Client: The target is a MerR family transcriptional regulator from Bacteria, and the binder is a nanobody.
Target sequence: MKPLSTIIPDCVVWTTNDALANAMNISLTQLRRDAAVLKALGLIRQLQLEETQQRYKGFDRRDSEIMWLFRQLVRERGRTQAINSIHQTIEEFYHRERDRQESSRAS
Starting nanobody: QVQLVESGGGLVQAGGSLRLSCAASGFTIRDYSAAWYRQAPGKEREWVAAIDDDGSIIKYADSVKGRFTISRDNAKNTVYLQMNSLKPEDTAVYYCYVARYRLYWGQGTQVTVSA

Modelled complex:
Amino acid sequence: MKPLSTIIPDCVVWTTNDALANAMNISLTQLRRDAAVLKALGLIRQLQLEETQQRYKGFDRRDSEIMWLFRQLVRERGRTQAINSIHQTIEEFYHRERDRQESSRAS
Amino acid sequence: QVQLVESGGGLVQAGGSLRLSCAASGFTIRDYSAAWYRQAPGKEREWVAAIDDDGSIIKYADSVKGRFTISRDNAKNTVYLQMNSLKPEDTAVYYCYVARYRLYWGQGTQVTVSA
Repeated sequence: MKPLSTIIPDCVVWTTNDALANAMNISLTQLRRDAAVLKALGLIRQLQLEETQQRYKGFDRRDSEIMWLFRQLVRERGRTQAINSIHQTIEEFYHRERDRQESSRAS
Repeated sequence: QVQLVESGGGLVQAGGSLRLSCAASGFTIRDYSAAWYRQAPGKEREWVAAIDDDGSIIKYADSVKGRFTISRDNAKNTVYLQMNSLKPEDTAVYYCYVARYRLYWGQGTQVTVSA
């Protein structure tokens, strides 16, 4: 599984629906279908960004990362198997990221 | 101490109904999404249904759509799975979970559907 930084720069902390769909090379309809199931599973929050009383739909960085992991898993194994295994995939990915960070802190 | 306890499983004839319950203790499920998974012997675990924290998003696996209904009662700290028109292929151990990024699993309840 590749990190989100391979498709969206690290300095980007919020993505619009269109921007994330384009970065992942999927349709807006597909992005919304993915987000709905992931929200129902408790894996993303899909918060709205409010600025000056206006609401913008999109994803914070954490939700975008989970959307990207899920899309990669769908591409690897198909949608049914991706839904069956997404929890373990997320847990393994962030466990590996914690291990890398702890190793890079040495000296 | 955090626990999820499933109940309501059992033996039922094809065409019958069961209602599974998943009672949480040691925390409140109000802010958690919930889901049901099932696992038959020799098969990998399969997602069945999910409901988000406020109930606005409900999703089902294609194999159960129209037959199963997930619901929640936050006042009773409980998640339900109503299973109608049961088939022998629905035979499995059914697990509930709750999640807010991190997830908690129950121990499972057996459902057996005879022909």

Consultant: Everything said here about structure and binding is a computed prediction, and none of it has been measured.

Client: The first candidate carries two mutations, D52S and A99G. Will the target be bound less tightly after that pair?

Consultant: Yes, far less tightly, by prediction, so the starting design stays the parent. Binder residues are counted straight along the chain, not by an antibody scheme. In the parent, D52 in CDR2 lies against the target's K39 and forms a salt bridge with it, while A99 in CDR3 makes only slight contact with the target's L41 and G42. With both mutations the model no longer settles on a way of docking, so there are no new contacts to read. Serine carries no charge to pair with K39, which may matter, but this candidate can't say which mutation does the harm.

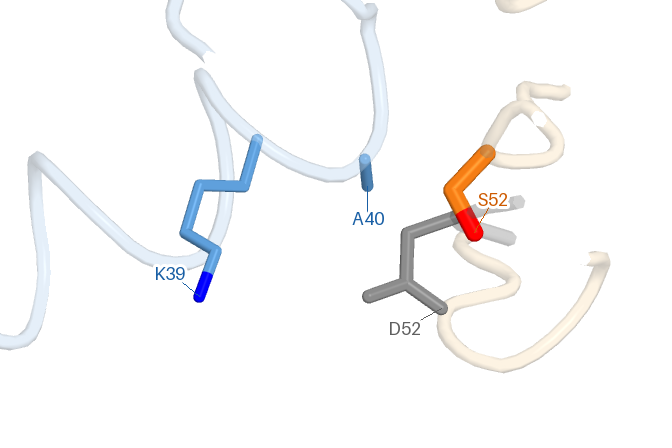
D52S in the binder, with the old side chain in gray, the new one in orange and the target's K39 and A40 in blue. Here and below, any dashes link polar atoms that lie close in one sampled model; the text follows the consensus of the predictions, so the two can differ.

Client: Then take D52S alone, with A99 left as it is. Is it an upgrade?

Consultant: No, a large downgrade in the predictions, and the parent is unchanged. This isolates the CDR2 mutation: D52S is enough on its own to cost the model its confident placement of the nanobody. The likely reason is charge. Aspartate is negative and the target's K39 is positive, whereas serine is neutral and can't replace the salt bridge. What A99G contributed to the pair remains unknown.

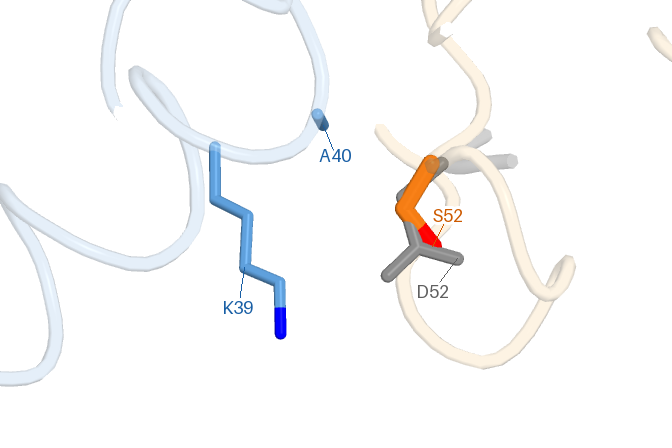
D52S as a single mutation, drawn with the target's K39 and A40.

Client: Now CDR1. What happens to binding if we go with S33G?

Consultant: It gets much weaker, according to the model, so S33 stays. In the parent, the serine side chain hydrogen-bonds to the backbone of the target's K39, A40 and G42, and it also rests against L41. Glycine has no side chain to do any of this, which probably explains the loss. The modelled complex is too uncertain to show what glycine would touch instead.

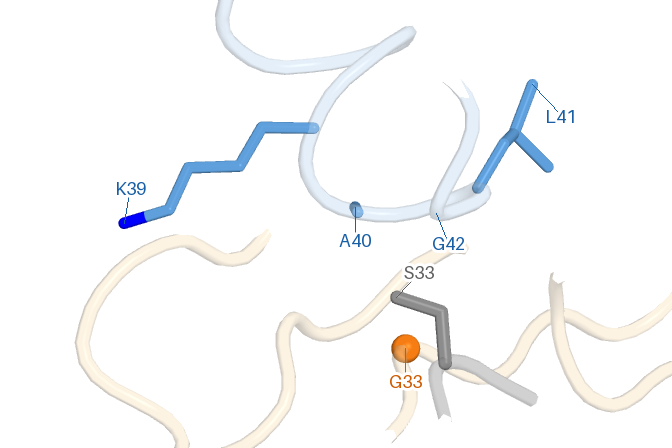
S33G, drawn with the target's K39, A40, L41 and G42.

Client: Back to CDR2, at a different position. If K59V were the only difference from the parent, would predicted binding remain the same?

Consultant: No, it would increase, and K59V is carried forward into a new parent. K59 lies along the target's A36 and V37, both small and nonpolar. V59 keeps the contact with V37 but gives up the one with A36. Nearby, Y37, a framework residue of the binder, now packs against the target's L41 but no longer hydrogen-bonds to the backbone of I83. The tally of contacts is mixed, so it doesn't settle the matter. A plausible reason is that an uncharged, nonpolar side chain suits this patch better than lysine's positive charge.

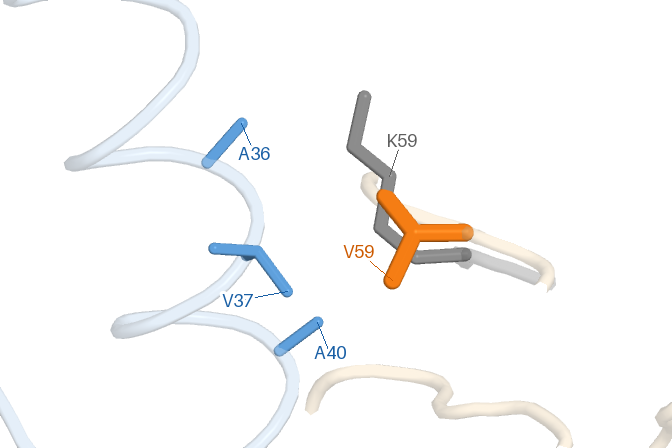
K59V, drawn with the target's A36, V37 and A40.

Client: With V59 in the parent, S33G can be asked again. Will the target be bound less tightly after it?

Consultant: Yes, much less tightly, in the model's view, and S33 is kept. In this parent the serine hydrogen-bonds to the backbone of the target's K39 and G42 and still touches L41. Once it becomes glycine, the docked arrangement is again unclear. The same inference holds: glycine offers no polar side chain for those backbone groups. The change at position 59 doesn't make up for that.

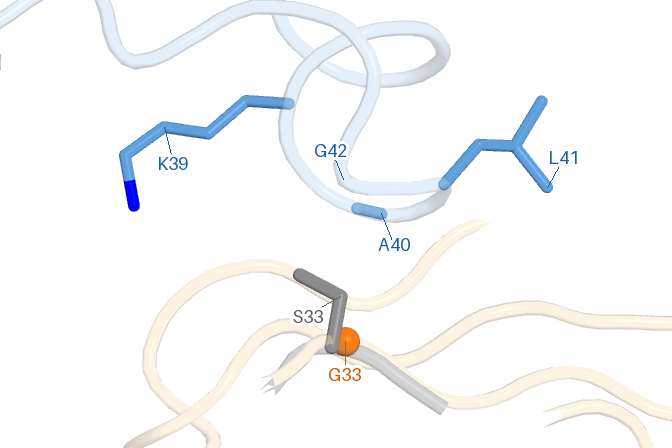
S33G in the parent that carries V59, drawn with the target's K39, A40, L41 and G42.

Client: Next is CDR3. Is Y97F an upgrade?

Consultant: No, it's predicted to be a severe downgrade, and Y97 stays. The tyrosine side chain hydrogen-bonds to the backbone of the target's L41 and to H87, and packs against both residues. F97 still packs on H87, but the hydrogen bonds and the contact with L41 are gone. The binder's Y37 also loses its own hydrogen bond to H87, while V59 picks up contact with A36. Phenylalanine is tyrosine without the hydroxyl, so the ring alone seems not to be enough here.

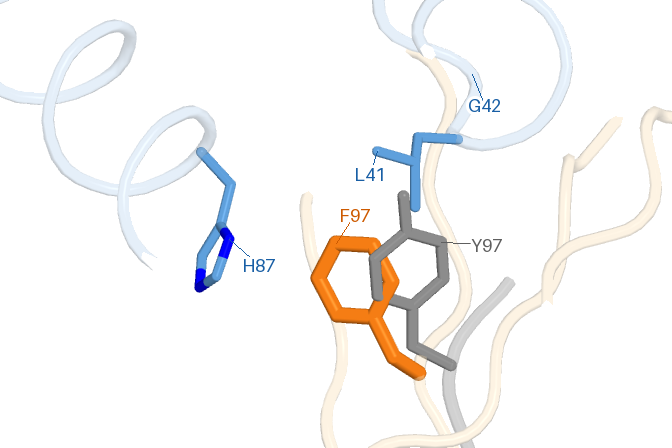
Y97F, drawn with the target's L41, G42 and H87.

Client: A99G came up earlier, but only alongside D52S. What happens to binding if we go with A99G by itself?

Consultant: Binding gets weaker, the model suggests, though this isn't one of the large drops. A99 stays. Position 99 itself hardly changes, since alanine and glycine both just graze the target's L41 and G42. The differences are elsewhere: Y37 loses its packing on L41 and H87, and the binder's R100 ends up near the target's R45, with positive charge facing positive charge. Those shifts may account for the result, but the contacts don't show how the mutation causes them.

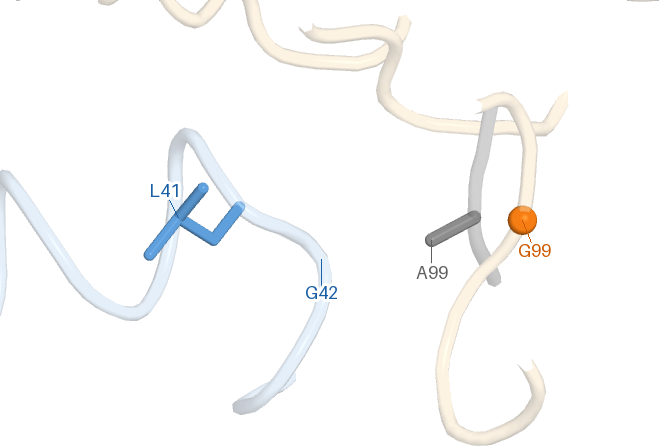
A99G, drawn with the target's L41 and G42.

Client: Further along CDR3, if L103F were the only difference from the parent, would binding remain the same?

Consultant: No, it's expected to increase, so F103 joins V59 in the new parent. L103 touches only the target's H87. F103 reaches H87, L43 and E91. W105 of the binder now packs on H87 as well, and Y37 regains its hydrogen bond to the backbone of I83. R100 again sits near the target's R45, an unfavorable pairing of like charges, yet the overall prediction still improves. The larger aromatic side chain probably helps by covering more of the target's surface.

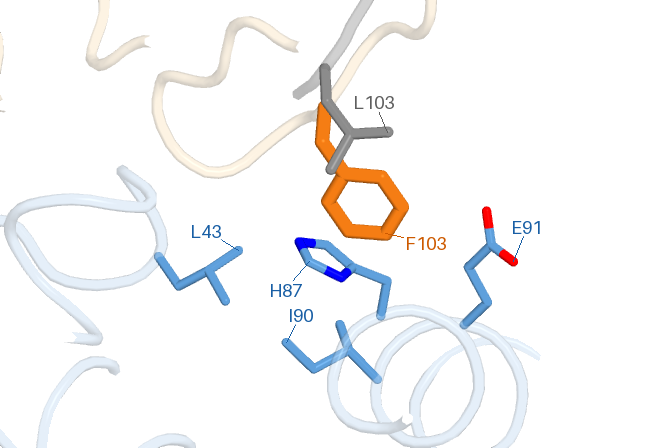
L103F, drawn with the target's L43, H87, I90 and E91.

Client: Position 99 again, this time with something large. Will the target be bound less tightly after A99W?

Consultant: Yes, far less tightly, as computed, and A99 remains. In the current parent this alanine packs on the target's G42. With tryptophan there, the model finds no dependable placement, so its contacts can't be described. Size is the likely problem: tryptophan is much bulkier than alanine, and the space beside G42 may not hold it.

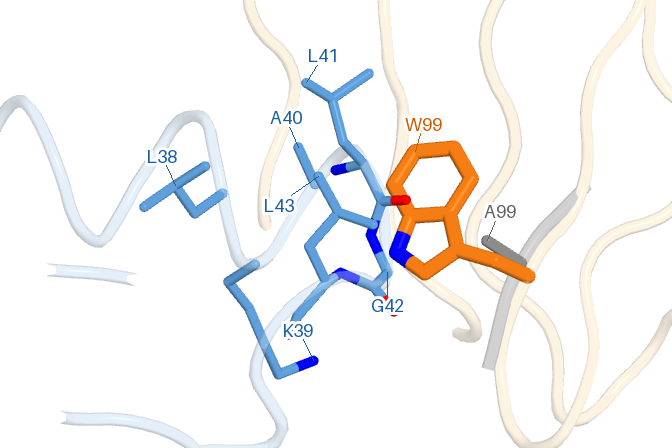
A99W, laid onto the earlier design's pose and drawn with the target's L38, K39, A40, L41, G42 and L43.

Client: The next candidate has two mutations, S33G and F103W. Is the pair an upgrade?

Consultant: Yes, an upgrade by prediction, and both mutations are carried forward. W103 keeps the contacts that F103 had with the target's L43, H87 and E91, and adds I90. G33 gives up the serine's hydrogen bonds and only brushes A40, L41 and G42. Around them, the backbone of A34 now hydrogen-bonds to the backbone of A40, D52 also packs on A40, and Y101 hydrogen-bonds to R45. The close approach of R100 to R45 disappears, as does W105's contact with H87. The broader reach of the tryptophan may be what pays, but the mutations came together, so neither can be given the credit. S33G was harmful in both earlier parents, and here it's at least tolerated in this company.

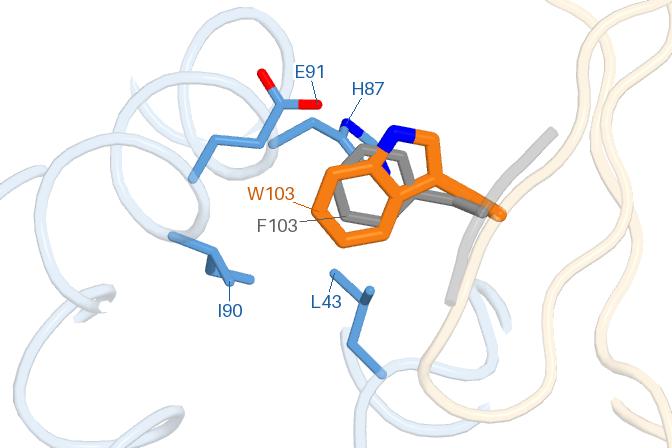
F103W, drawn with the target's L43, H87, I90 and E91.

Client: A subtle one in CDR2: what happens to binding if we go with I51V?

Consultant: Nothing much; the prediction is roughly unchanged, and the parent keeps I51. Isoleucine and valine are both nonpolar and close in size, and either one has only marginal contact with the target's A40. Y101 loses its hydrogen bond to R45 in this model, but that comes with no clear change in predicted binding.

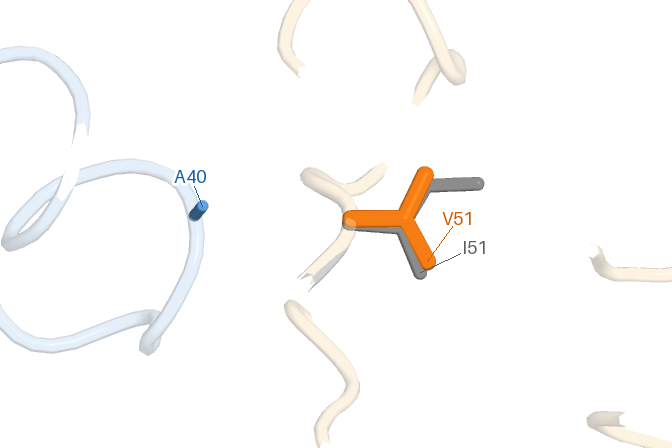
I51V, drawn with the target's A40.

Client: Position 33 is now glycine. If G33P were the only difference from the parent, would binding remain the same?

Consultant: No, it would decrease, on the model's reckoning, so G33 stays. Proline actually packs on the target's G42, where glycine made only light contact, and V59 gains contact with A36. Against that, the backbone hydrogen bonds from A34 to A40 and from Y101 to G42 are lost, and D52 no longer packs on K39. Proline is more rigid than glycine, which may disturb the neighboring contacts. A little extra packing doesn't appear to compensate.

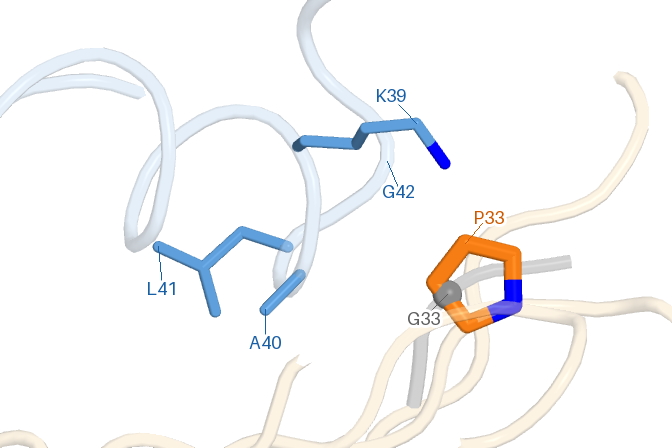
G33P, drawn with the target's K39, A40, L41 and G42.

Client: On to the other CDR3 tyrosine. Will the target be bound less tightly after Y101F?

Consultant: Yes, a great deal less tightly, the predictions say, and Y101 is kept. This tyrosine packs on the target's L43, R45 and R62, hydrogen-bonds to R45 and D63 through its side chain, and pairs with G42 backbone to backbone. F101 holds no steady contact with the target at all. A34 also loses its backbone bond to A40, and small gains elsewhere, such as V59 touching A36, don't offset this. Phenylalanine lacks the hydroxyl needed to hydrogen-bond with R45 and D63, which probably contributes. That alone doesn't explain why every contact at the position goes.

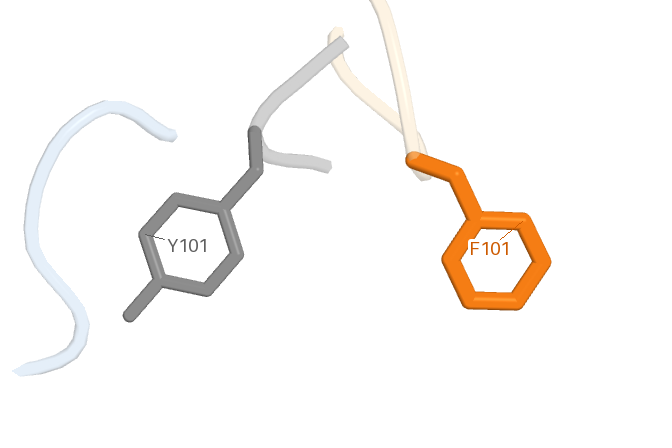
Y101F, with the old binder laid onto the new pose and no target residue close enough to be drawn.

Client: Is W103S an upgrade?

Consultant: No, a major downgrade in the computed ranking, and W103 stays. The tryptophan covers the target's L43, H87, I90 and E91. Serine is small and polar, so it can't cover that area, and the model loses a trustworthy pose altogether.

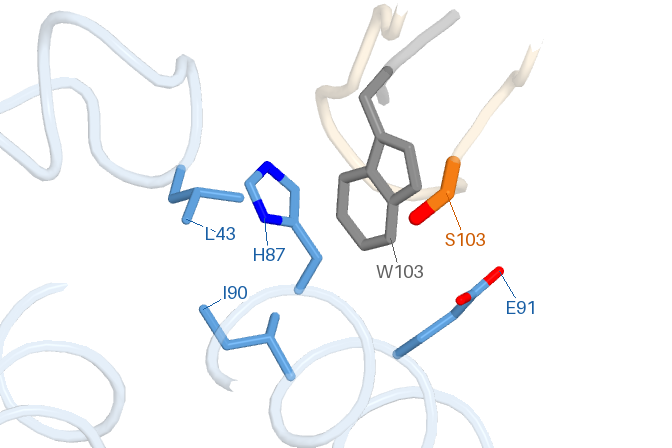
W103S, drawn with the target's L43, H87, I90 and E91.

Client: Here is another double, Y97L with W103N. What happens to binding?

Consultant: It's predicted to weaken sharply, so neither mutation is adopted. L97 still packs on the target's H87 but loses L41 and the hydrogen bonds that Y97 made. N103 keeps only H87, giving up L43, I90 and E91. A99 also loses its contact with G42. Both replacements remove an aromatic ring, a likely handicap, but their separate shares of the loss can't be told apart.

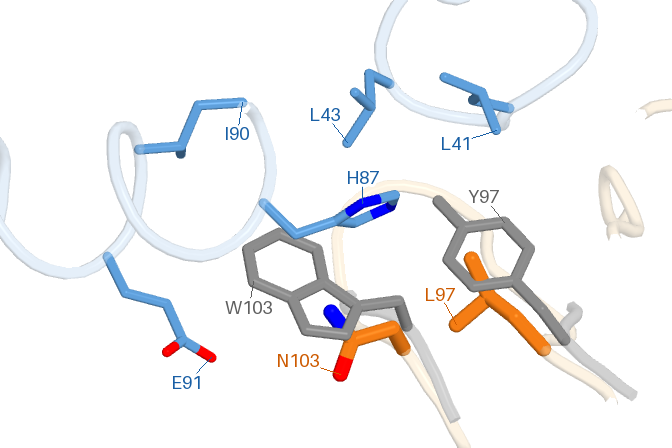
Y97L and W103N, drawn with the target's L41, L43, H87, I90 and E91.

Client: What about a change that keeps an aromatic ring? If W103Y were the only difference from the parent, would binding remain the same?

Consultant: No, it would decrease, the model indicates, though less drastically than with W103S. W103 is retained. Y103 packs on the target's H87 and E91 and gains a hydrogen bond to E91, but it no longer touches L43 or I90. Tyrosine is smaller and more polar than tryptophan, so the lost nonpolar coverage probably outweighs the new bond.

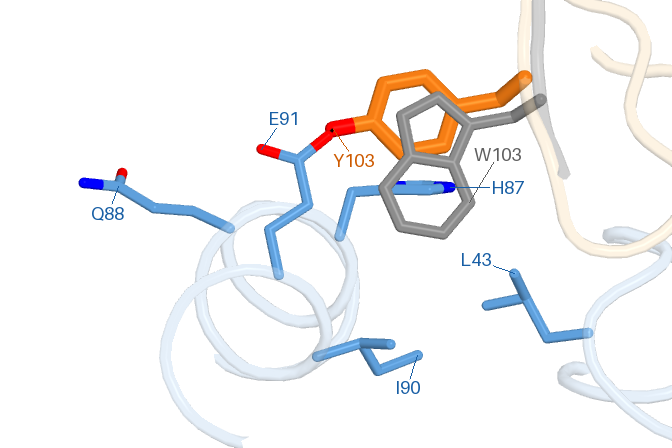
W103Y, drawn with the target's L43, H87, Q88, I90 and E91.

Client: And in CDR2, will the target be bound less tightly after V59W?

Consultant: Yes, far less tightly, if the prediction holds, and V59 stays. Valine packs neatly enough on the target's V37. Tryptophan is nonpolar too, but much larger, and the model can't place the complex with confidence. Bulk is the probable reason, although no reliable contacts exist to confirm it.

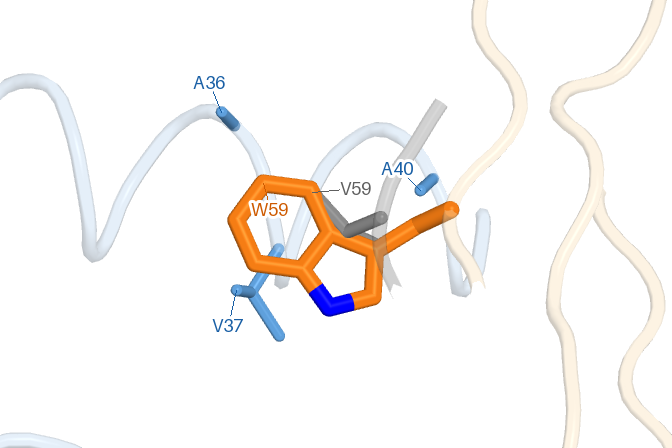
V59W, drawn with the target's A36, V37 and A40.

Client: Where does that leave the best design?

Consultant: The overall best is the parent carrying S33G, K59V and L103W, the last reached by way of phenylalanine. It's predicted to bind far better than the starting nanobody.
Best design: QVQLVESGGGLVQAGGSLRLSCAASGFTIRDYGAAWYRQAPGKEREWVAAIDDDGSIIVYADSVKGRFTISRDNAKNTVYLQMNSLKPEDTAVYYCYVARYRWYWGQGTQVTVSA

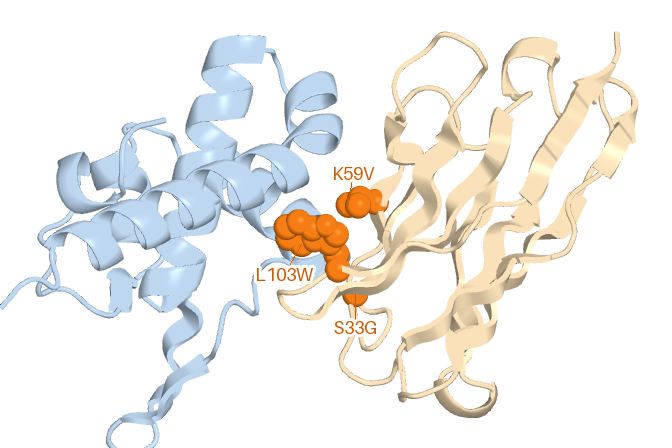
The whole final complex, with the target in pale blue, the binder in pale orange and the side chains that differ from the start as orange spheres.

Client: So what does this target want from a binder?

Consultant: The predictions favor a negative charge at position 52 to meet the target's K39; neutral serine fails there. They favor tyrosine at 97 and 101, where side-chain hydrogen bonds accompany the packing. Phenylalanine does badly at either position, and leucine at 97 was tried only alongside W103N.

Position 103 calls for a broad, largely nonpolar aromatic side chain over L43, H87, I90 and E91. Phenylalanine is predicted to beat leucine, and tryptophan to beat tyrosine and serine. Tryptophan's edge over phenylalanine is less certain, because it arrived with S33G.

Position 59 favors a compact nonpolar residue beside V37, neither charged lysine nor bulky tryptophan. Position 99 favors alanine over both glycine and tryptophan. At 51, isoleucine and valine look interchangeable.

Position 33 depends on its surroundings. Serine is favored over glycine in the two earlier parents, glycine is accepted alongside W103, and proline is worse than glycine there. Serine hasn't been tried with W103, so that question stays open.

Above all, avoid giving up the charge at 52, the tyrosine hydroxyls at 97 and 101, or the wide aromatic cover at 103.